Scientist: I'd like to work through a minibinder of 84 residues, modelled against a cyclophilin TM1367-like domain-containing protein from Nitrososphaerota.
Target sequence: MAGSVSRTRLLLELKGKGICECEFARHMAPLTVGTLLRTVPIEGRAHRYEDQFIYFETGITIGTEKRKTDFKRGDMTFMIASGSICIFVKDISTSTNMNPIGKVITNLELIENSTSGDVLLLRKS
Starting binder: QISPSSLVELFSQSEYVERFFRDLKFNSRPDPFFFHRQLRRQVYAKLKKALKKKSSKKYREELDKLLDQKLDKRFNEFMREYFQ

Structure prediction before any mutation:
Amino acid sequence: MAGSVSRTRLLLELKGKGICECEFARHMAPLTVGTLLRTVPIEGRAHRYEDQFIYFETGITIGTEKRKTDFKRGDMTFMIASGSICIFVKDISTSTNMNPIGKVITNLELIENSTSGDVLLLRKS
Amino acid sequence: QISPSSLVELFSQSEYVERFFRDLKFNSRPDPFFFHRQLRRQVYAKLKKALKKKSSKKYREELDKLLDQKLDKRFNEFMREYFQ
Repeated sequence: MAGSVSRTRLLLELKGKGICECEFARHMAPLTVGTLLRTVPIEGRAHRYEDQFIYFETGITIGTEKRKTDFKRGDMTFMIASGSICIFVKDISTSTNMNPIGKVITNLELIENSTSGDVLLLRKS
Repeated sequence: QISPSSLVELFSQSEYVERFFRDLKFNSRPDPFFFHRQLRRQVYAKLKKALKKKSSKKYREELDKLLDQKLDKRFNEFMREYFQ
């Protein structure tokens, strides 16, 4: 049976408020996803960009890898400019340089209702 | 002791923050999210240096949260005006 070594289930915790399940897919951006997985747990303060996405800094610098411009609600990306993980809360096209990394699986509304300054923790289950 | 909200309001009106957004308008060939990160880092450092007094972890966390909200609001306003 082929294992899902290319996909990794993670927890995205909004501290004091709840937990989302999410999934990283190595095939989307192998270097980016691999680096993030070796770096978890990753904690950062949430920042909201309008009604488009929530993001938090990782402290990691990675360049463009399989850049993509069209995203759906629940998609997760790495935004190169600030070294941030982004969670899209709306279907959107953006010119901002993003490496796709995965998606939120459950409880996305927790992220959709978060505010700037909330603390996000990406960790293994 | 000055409240976190009063301190954030004072710093958010500073010439430093206004100059930073003016510079972003005229020098934003790099990605504006890069500059926003730089602004946040510089304002945090300047604010924490200006405190000089010991402050609780809870006070600093509240301060950071309020500052994030204010600077993100200001950045979103900038992006609406200049980047559509």
How does this baseline sit?

Colleague: Two binder helices do most of the work. On helix 3, F33 fills a pocket formed by target residues Y49, F53, Y55, M79 and T96, while R40 and R41 pair with the acid E57. R37 lies beside E57 and S82. On helix 4, D64 and D68 form salt bridges with R45, Q69 and D72 hydrogen-bond around S116, F75 and M79 lie on Y49, N76 bonds to the backbone of R48, and R80 pairs with E50. From the loop before helix 3, D31 rests on A81. Nobody has measured binding here: the structures and the effects alike come from a structure prediction model.

Scientist: What's the verdict on the mutant R37H/Q69N/D72E?

Colleague: Unfavourable, with much weaker predicted binding, so the baseline stays. H37 hydrogen-bonds to E57 but gives up R37's bond to the backbone of S82. N69 still touches S116 without Q69's bond to its backbone. E72 keeps D72's hydrogen bonds to H47, S116 and the R48 backbone, yet no longer packs against S116. R41 also loses its salt bridge with E57. Probably the shorter N69 can't reach as Q69 does, but the three substitutions can't be separated.

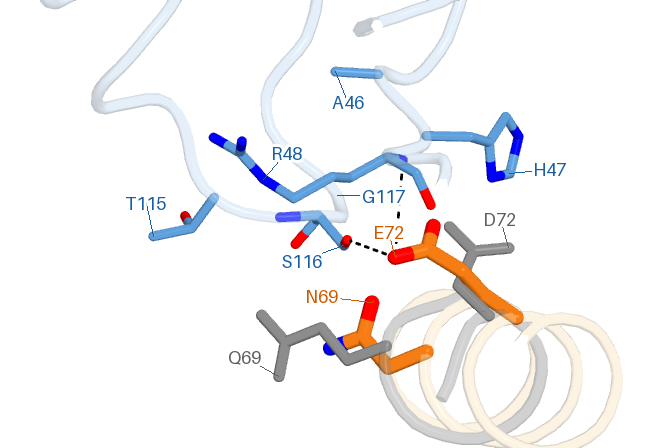
Close-up of D72E and Q69N, with the old side chains in gray, the new ones in orange and target residues, including H47, R48 and S116, in blue. These views use one predicted model apiece and draw its polar contacts as dashes; a bond that most other predictions lack is treated as absent in the text.

Scientist: Let me know whether D31G/D72E tends to improve or spoil binding to the target.

Colleague: It tends to spoil it, according to the model, and the baseline is kept. G31 has no side chain to lay on A81, so that contact goes. E72 still bonds to S116 and the R48 backbone but loses its hydrogen bond to H47. Around R45, the bond from Y44 and the salt bridge from D68 vanish too. One inference is that the extra length of glutamate disturbs a spot that fits aspartate, though D31G may share the blame.

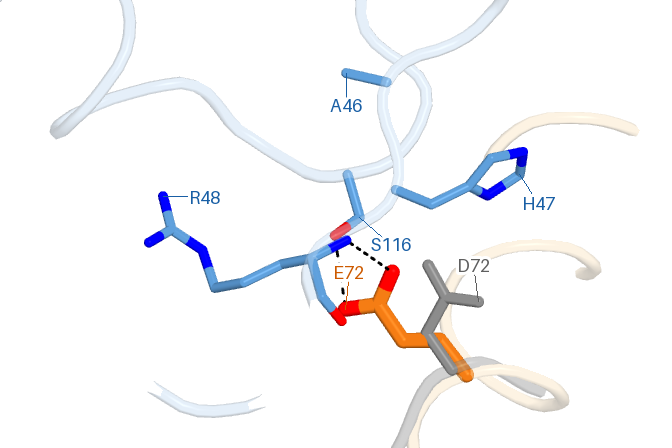
Close-up of D72E beside target residues A46, H47, R48 and S116.

Scientist: What does F33T/Q69L/D72N do to the strength of the complex?

Colleague: It weakens it greatly, by prediction, so nothing is carried forward. The model no longer places this mutant reliably on the target, which means its new contacts can't be read. What is at stake is clear from the baseline: F33's ring in the pocket, Q69's bond to the S116 backbone and D72's bonds to H47, S116 and the R48 backbone. Threonine is probably too small and too polar to replace that ring, but all three changes hit working residues.

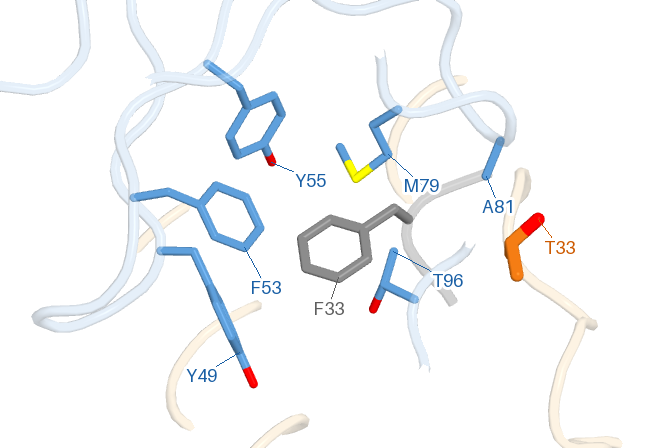
Close-up of F33T, laid onto the earlier design's pose, with target residues Y49, F53, Y55, M79, A81 and T96.

Scientist: Does D68T/F83R hurt the binder's binding?

Colleague: No, it helps, on the model's estimate, and both substitutions enter the baseline. T68 gives up D68's salt bridge with R45 but still packs on R45, H47, S116 and G117. Position 83, near the end of helix 4, has no steady contact before or after. Perhaps the salt bridge is partly redundant, since D64 still pairs with R45. The contacts don't show why the mutant gains, or how the credit divides.

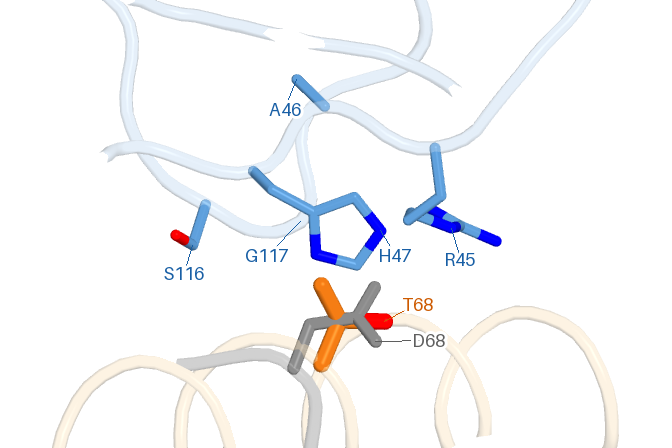
Close-up of D68T near target residues R45, A46, H47, S116 and G117.

Scientist: And the verdict on E61L/F75Q, both on helix 4?

Colleague: Unfavourable: the predicted loss of binding is large, and the baseline stands. F75 lies against Y49. Q75 leaves it and hydrogen-bonds to Y55 instead. L61 makes a backbone hydrogen bond to R45, where E61 only grazes it. The likely reason is that a polar amide can't replace an aromatic ring against Y49, though E61L isn't tested apart.

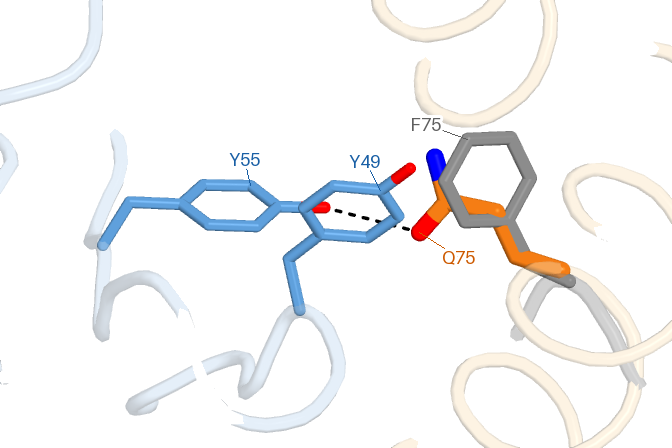
Close-up of F75Q with target residues Y49 and Y55.

Scientist: Does R37H/R41N/N76M tend to improve or spoil binding?

Colleague: It tends to spoil it in the model, so the baseline is unchanged. H37 gains a hydrogen bond to E57 and still packs on E57 and S82. N41, however, loses R41's salt bridge with E57, and M76 loses both N76's bond to the R48 backbone and its packing on Y49. Asparagine has no charge to offer E57, and methionine can't hydrogen-bond as N76 does, so either loss could plausibly matter.

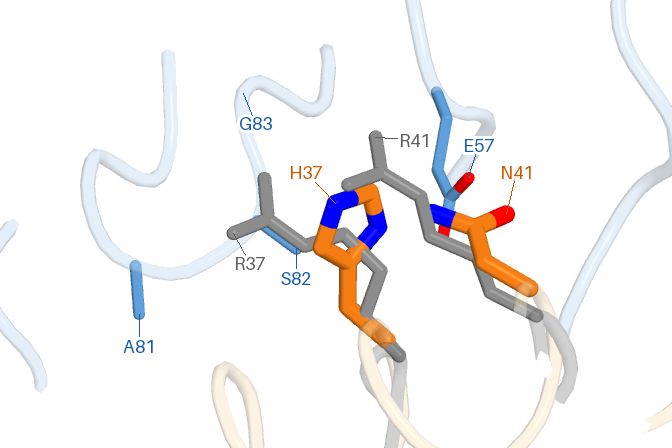
Close-up of R37H and R41N around target residues E57, A81, S82 and G83.

Scientist: What does R41K/D64E/F75Y do to the strength of the complex?

Colleague: It weakens it sharply, as predicted, and none of it is kept. Y75 still packs on Y49, and E64 keeps both its packing and its salt bridge with R45. K41 is the visible loser: it keeps the positive charge but not the salt bridge with E57. T68 also drifts off H47. Those losses look small beside so large a drop, so the contacts don't fully explain it.

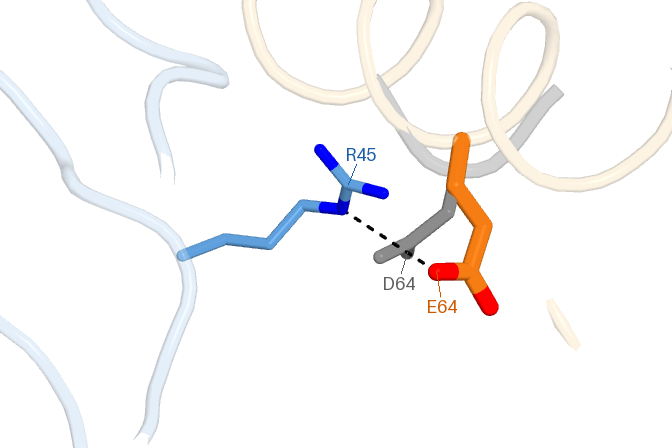
Close-up of D64E beside target residue R45.

Scientist: Does D31V/R80E hurt binding?

Colleague: Yes, it's expected to hurt, and the baseline carries on as before. R80 forms a salt bridge with E50. E80 puts a negative charge near another negative charge, and only grazes it. R83 reaches E50 with a salt bridge of its own, without rescuing the mutant. V31 also has a weaker hold on A81 than D31. The reversed charge is the likelier culprit, but that remains an inference.

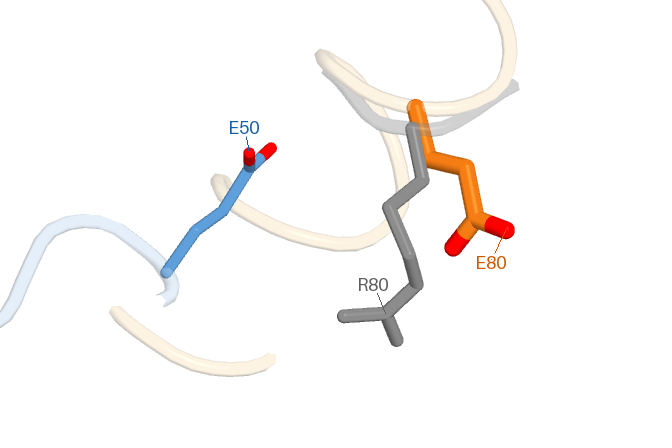
Close-up of R80E beside target residue E50.

Scientist: What's the verdict on F33Y/R37Q/Q69L?

Colleague: Unfavourable, with weaker binding predicted; the baseline remains. Y33 stays on F53, Y55, M79 and T96 but loses Y49, and F75 comes away from Y49 as well. Q37 hydrogen-bonds to E57 and to the S82 backbone. L69 still packs on S116 but can't make Q69's hydrogen bond. One reading is that tyrosine's added hydroxyl suits this greasy pocket less well than a plain ring, with L69's lost bond as a rival explanation.

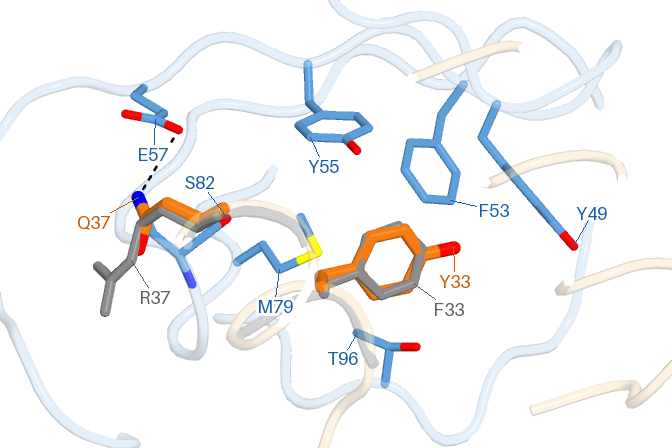
Close-up of F33Y and R37Q with target residues including Y49, F53, Y55, E57, M79 and S82.

Scientist: Does H36F/Y44R/K46R, all on helix 3, tend to improve or spoil binding?

Colleague: It tends to improve it, the model suggests, and all three substitutions join the baseline. The contacts hardly change: F36 brushes Y55 as lightly as H36 does, R44 grazes H47, and R46 has no steady contact with the target. So the interface doesn't explain the gain, and no single substitution can claim it.

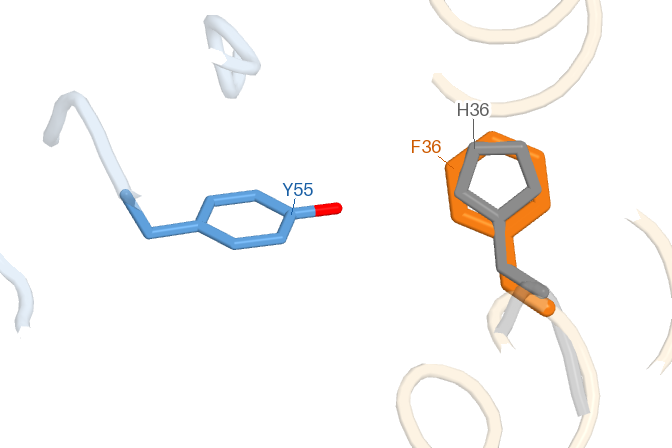
Close-up of H36F near target residue Y55.

Scientist: What does E61D/K65A do to the strength of the complex?

Colleague: Nothing notable is predicted, so the baseline keeps E61 and K65. D61 retains the backbone hydrogen bond to R45, which doesn't depend on the side chain. A65 still packs on G117, so lysine's length and charge seem dispensable there. R80 no longer packs on E50, with no visible penalty overall.

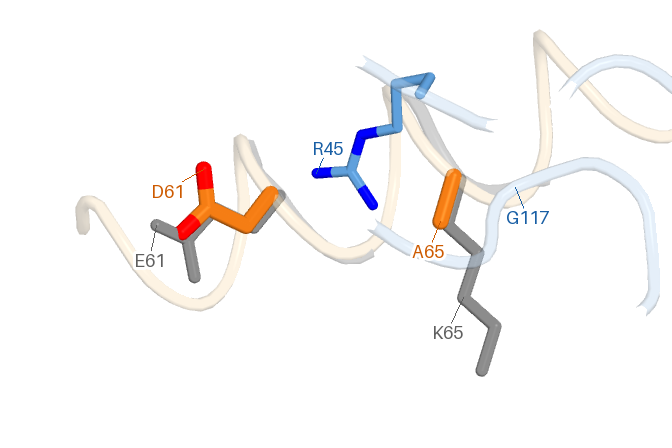
Close-up of K65A and E61D with target residues R45 and G117.

Scientist: Does F20A/D31E/D64Q hurt the binder's binding?

Colleague: No, predicted binding is essentially unchanged, and the baseline stays put. F20, on helix 2, doesn't touch the target, and E31 packs on A81 as D31 does. Q64 still packs on R45 but, being uncharged, loses the salt bridge. E61's backbone bond to R45 goes too. Meanwhile R40 gains a hydrogen bond to H47 and K65 a salt bridge with D118, which may offset the losses.

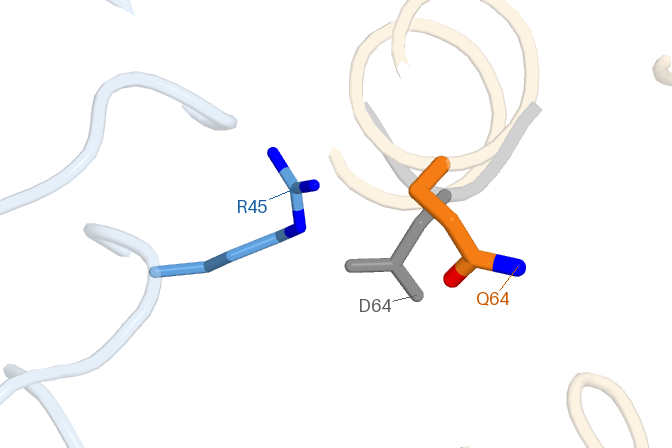
Close-up of D64Q beside target residue R45.

Scientist: And the verdict on F36W/R40A/Q69A?

Colleague: Unfavourable, with weaker binding forecast, so F36, R40 and Q69 stay. W36 actually gains contact, packing on H47 and Y55 and hydrogen-bonding to Y55. Against that, A40 loses R40's packing on H47 and its salt bridge with E57, and A69 loses the bond to the S116 backbone. Alanine offers neither charge nor a polar side chain, so those losses probably outweigh the tryptophan's gains.

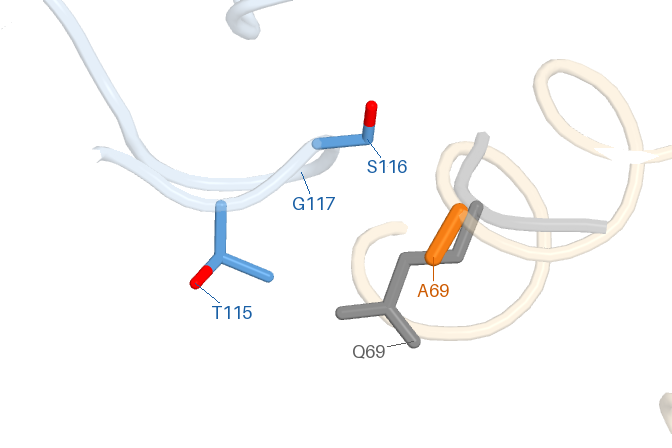
Close-up of Q69A near target residues T115, S116 and G117.

Scientist: Does F75V/N76Q/M79Y tend to improve or spoil binding?

Colleague: It tends to spoil it, and badly, in the prediction; the baseline holds. V75 loses Y49 altogether. Q76 keeps its bond to the R48 backbone and adds one to E50, and Y79 still packs on Y49. Nearby, T68 leaves H47 and S116, and D72 loses its bond to the R48 backbone. Valine is probably too small to cover Y49, though the other two changes may contribute.

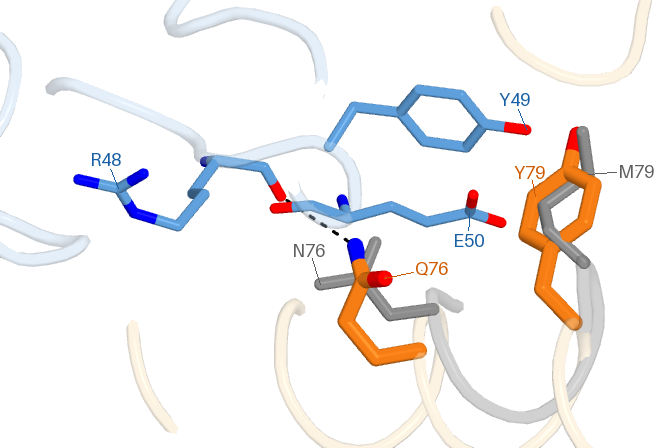
Close-up of N76Q and M79Y with target residues R48, Y49 and E50.

Scientist: What does S28G/F34A do to the strength of the complex?

Colleague: It weakens it a great deal, on the model's reckoning, so neither substitution is adopted. Yet A34 still packs on A81, and S28, in the loop, touches nothing on the target. The losses lie elsewhere: T68 leaves H47, and D72 loses its bond to the R48 backbone. Glycine's flexibility might loosen the loop, but the contacts can't confirm that.

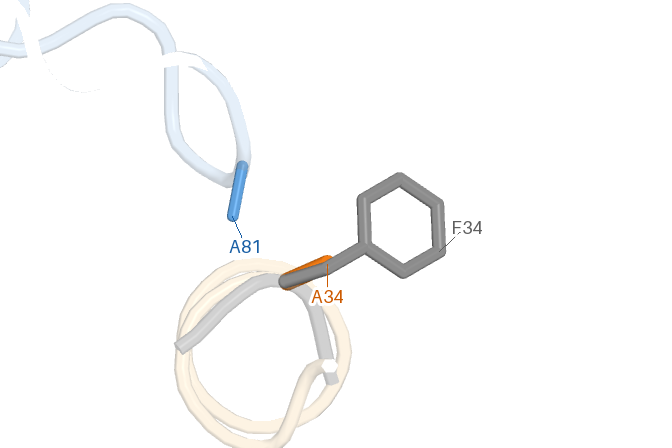
Close-up of F34A beside target residue A81.

Scientist: Does Q1S/F34A/E61D hurt binding?

Colleague: No, binding is predicted to be about the same, and the baseline stays. A34 packs on A81, D61 keeps the backbone bond to R45, and position 1 has no contact either way. R80 loses its packing on E50. Since F34A is tolerated here, it probably isn't the main cause of the previous mutant's large drop, which shifts suspicion to S28G.

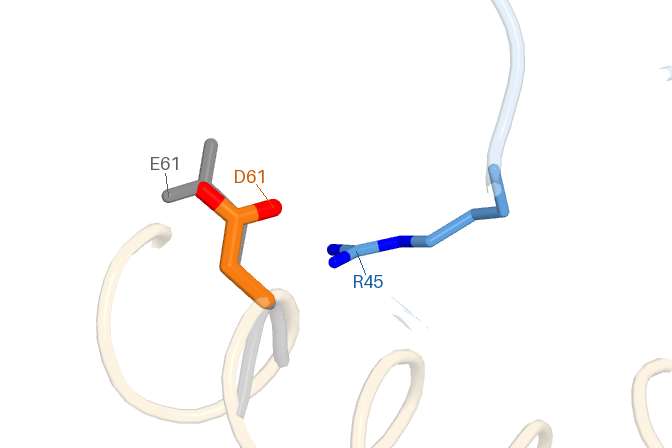
Close-up of E61D beside target residue R45.

Scientist: Which design stands at the end, then?

Colleague: The baseline carrying D68T/F83R and H36F/Y44R/K46R, predicted to bind far better than the start.
Final binder: QISPSSLVELFSQSEYVERFFRDLKFNSRPDPFFFFRQLRRQVRARLKKALKKKSSKKYREELDKLLTQKLDKRFNEFMREYRQ

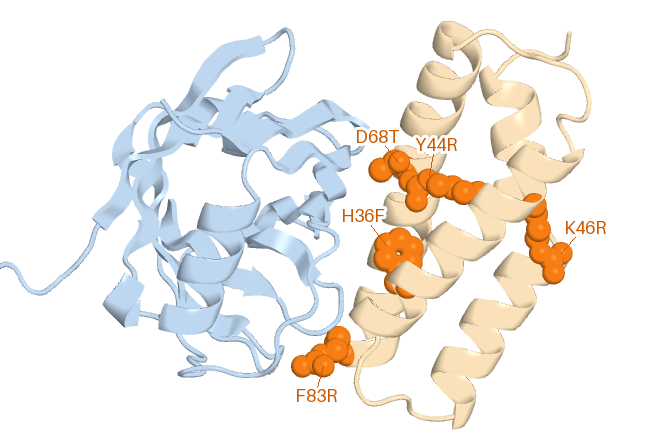
The whole final complex, with the target in pale blue, the binder in pale orange and the side chains that differ from the start as orange spheres.

Scientist: So what does this target want from a binder?

Colleague: The predictions favor an aromatic ring at 33 for the pocket, ideally phenylalanine, and phenylalanine at 75 against Y49: every mutant that changes either one is predicted to be weaker. They favor arginines at 37, 40 and 41 facing E57, and at 80 facing E50, where a negative charge is best avoided. Q69 and N76 are worth keeping for their bonds to the S116 and R48 backbones, and D72 for its bonds around H47, R48 and S116; even glutamate or asparagine there appears only in weaker mutants. Most of these substitutions come in combinations, so each lesson is a leaning rather than a proof.

Scientist: And where is there freedom?

Colleague: At 31, glutamate is tolerated, while glycine and valine appear only in weaker mutants. Positions 34, 61, 64 and 65 each accept at least one change at no predicted cost, so a salt bridge to R45 seems optional. Threonine at 68 comes with a gain, as do the changes at 36, 44, 46 and 83, though their contacts don't say why.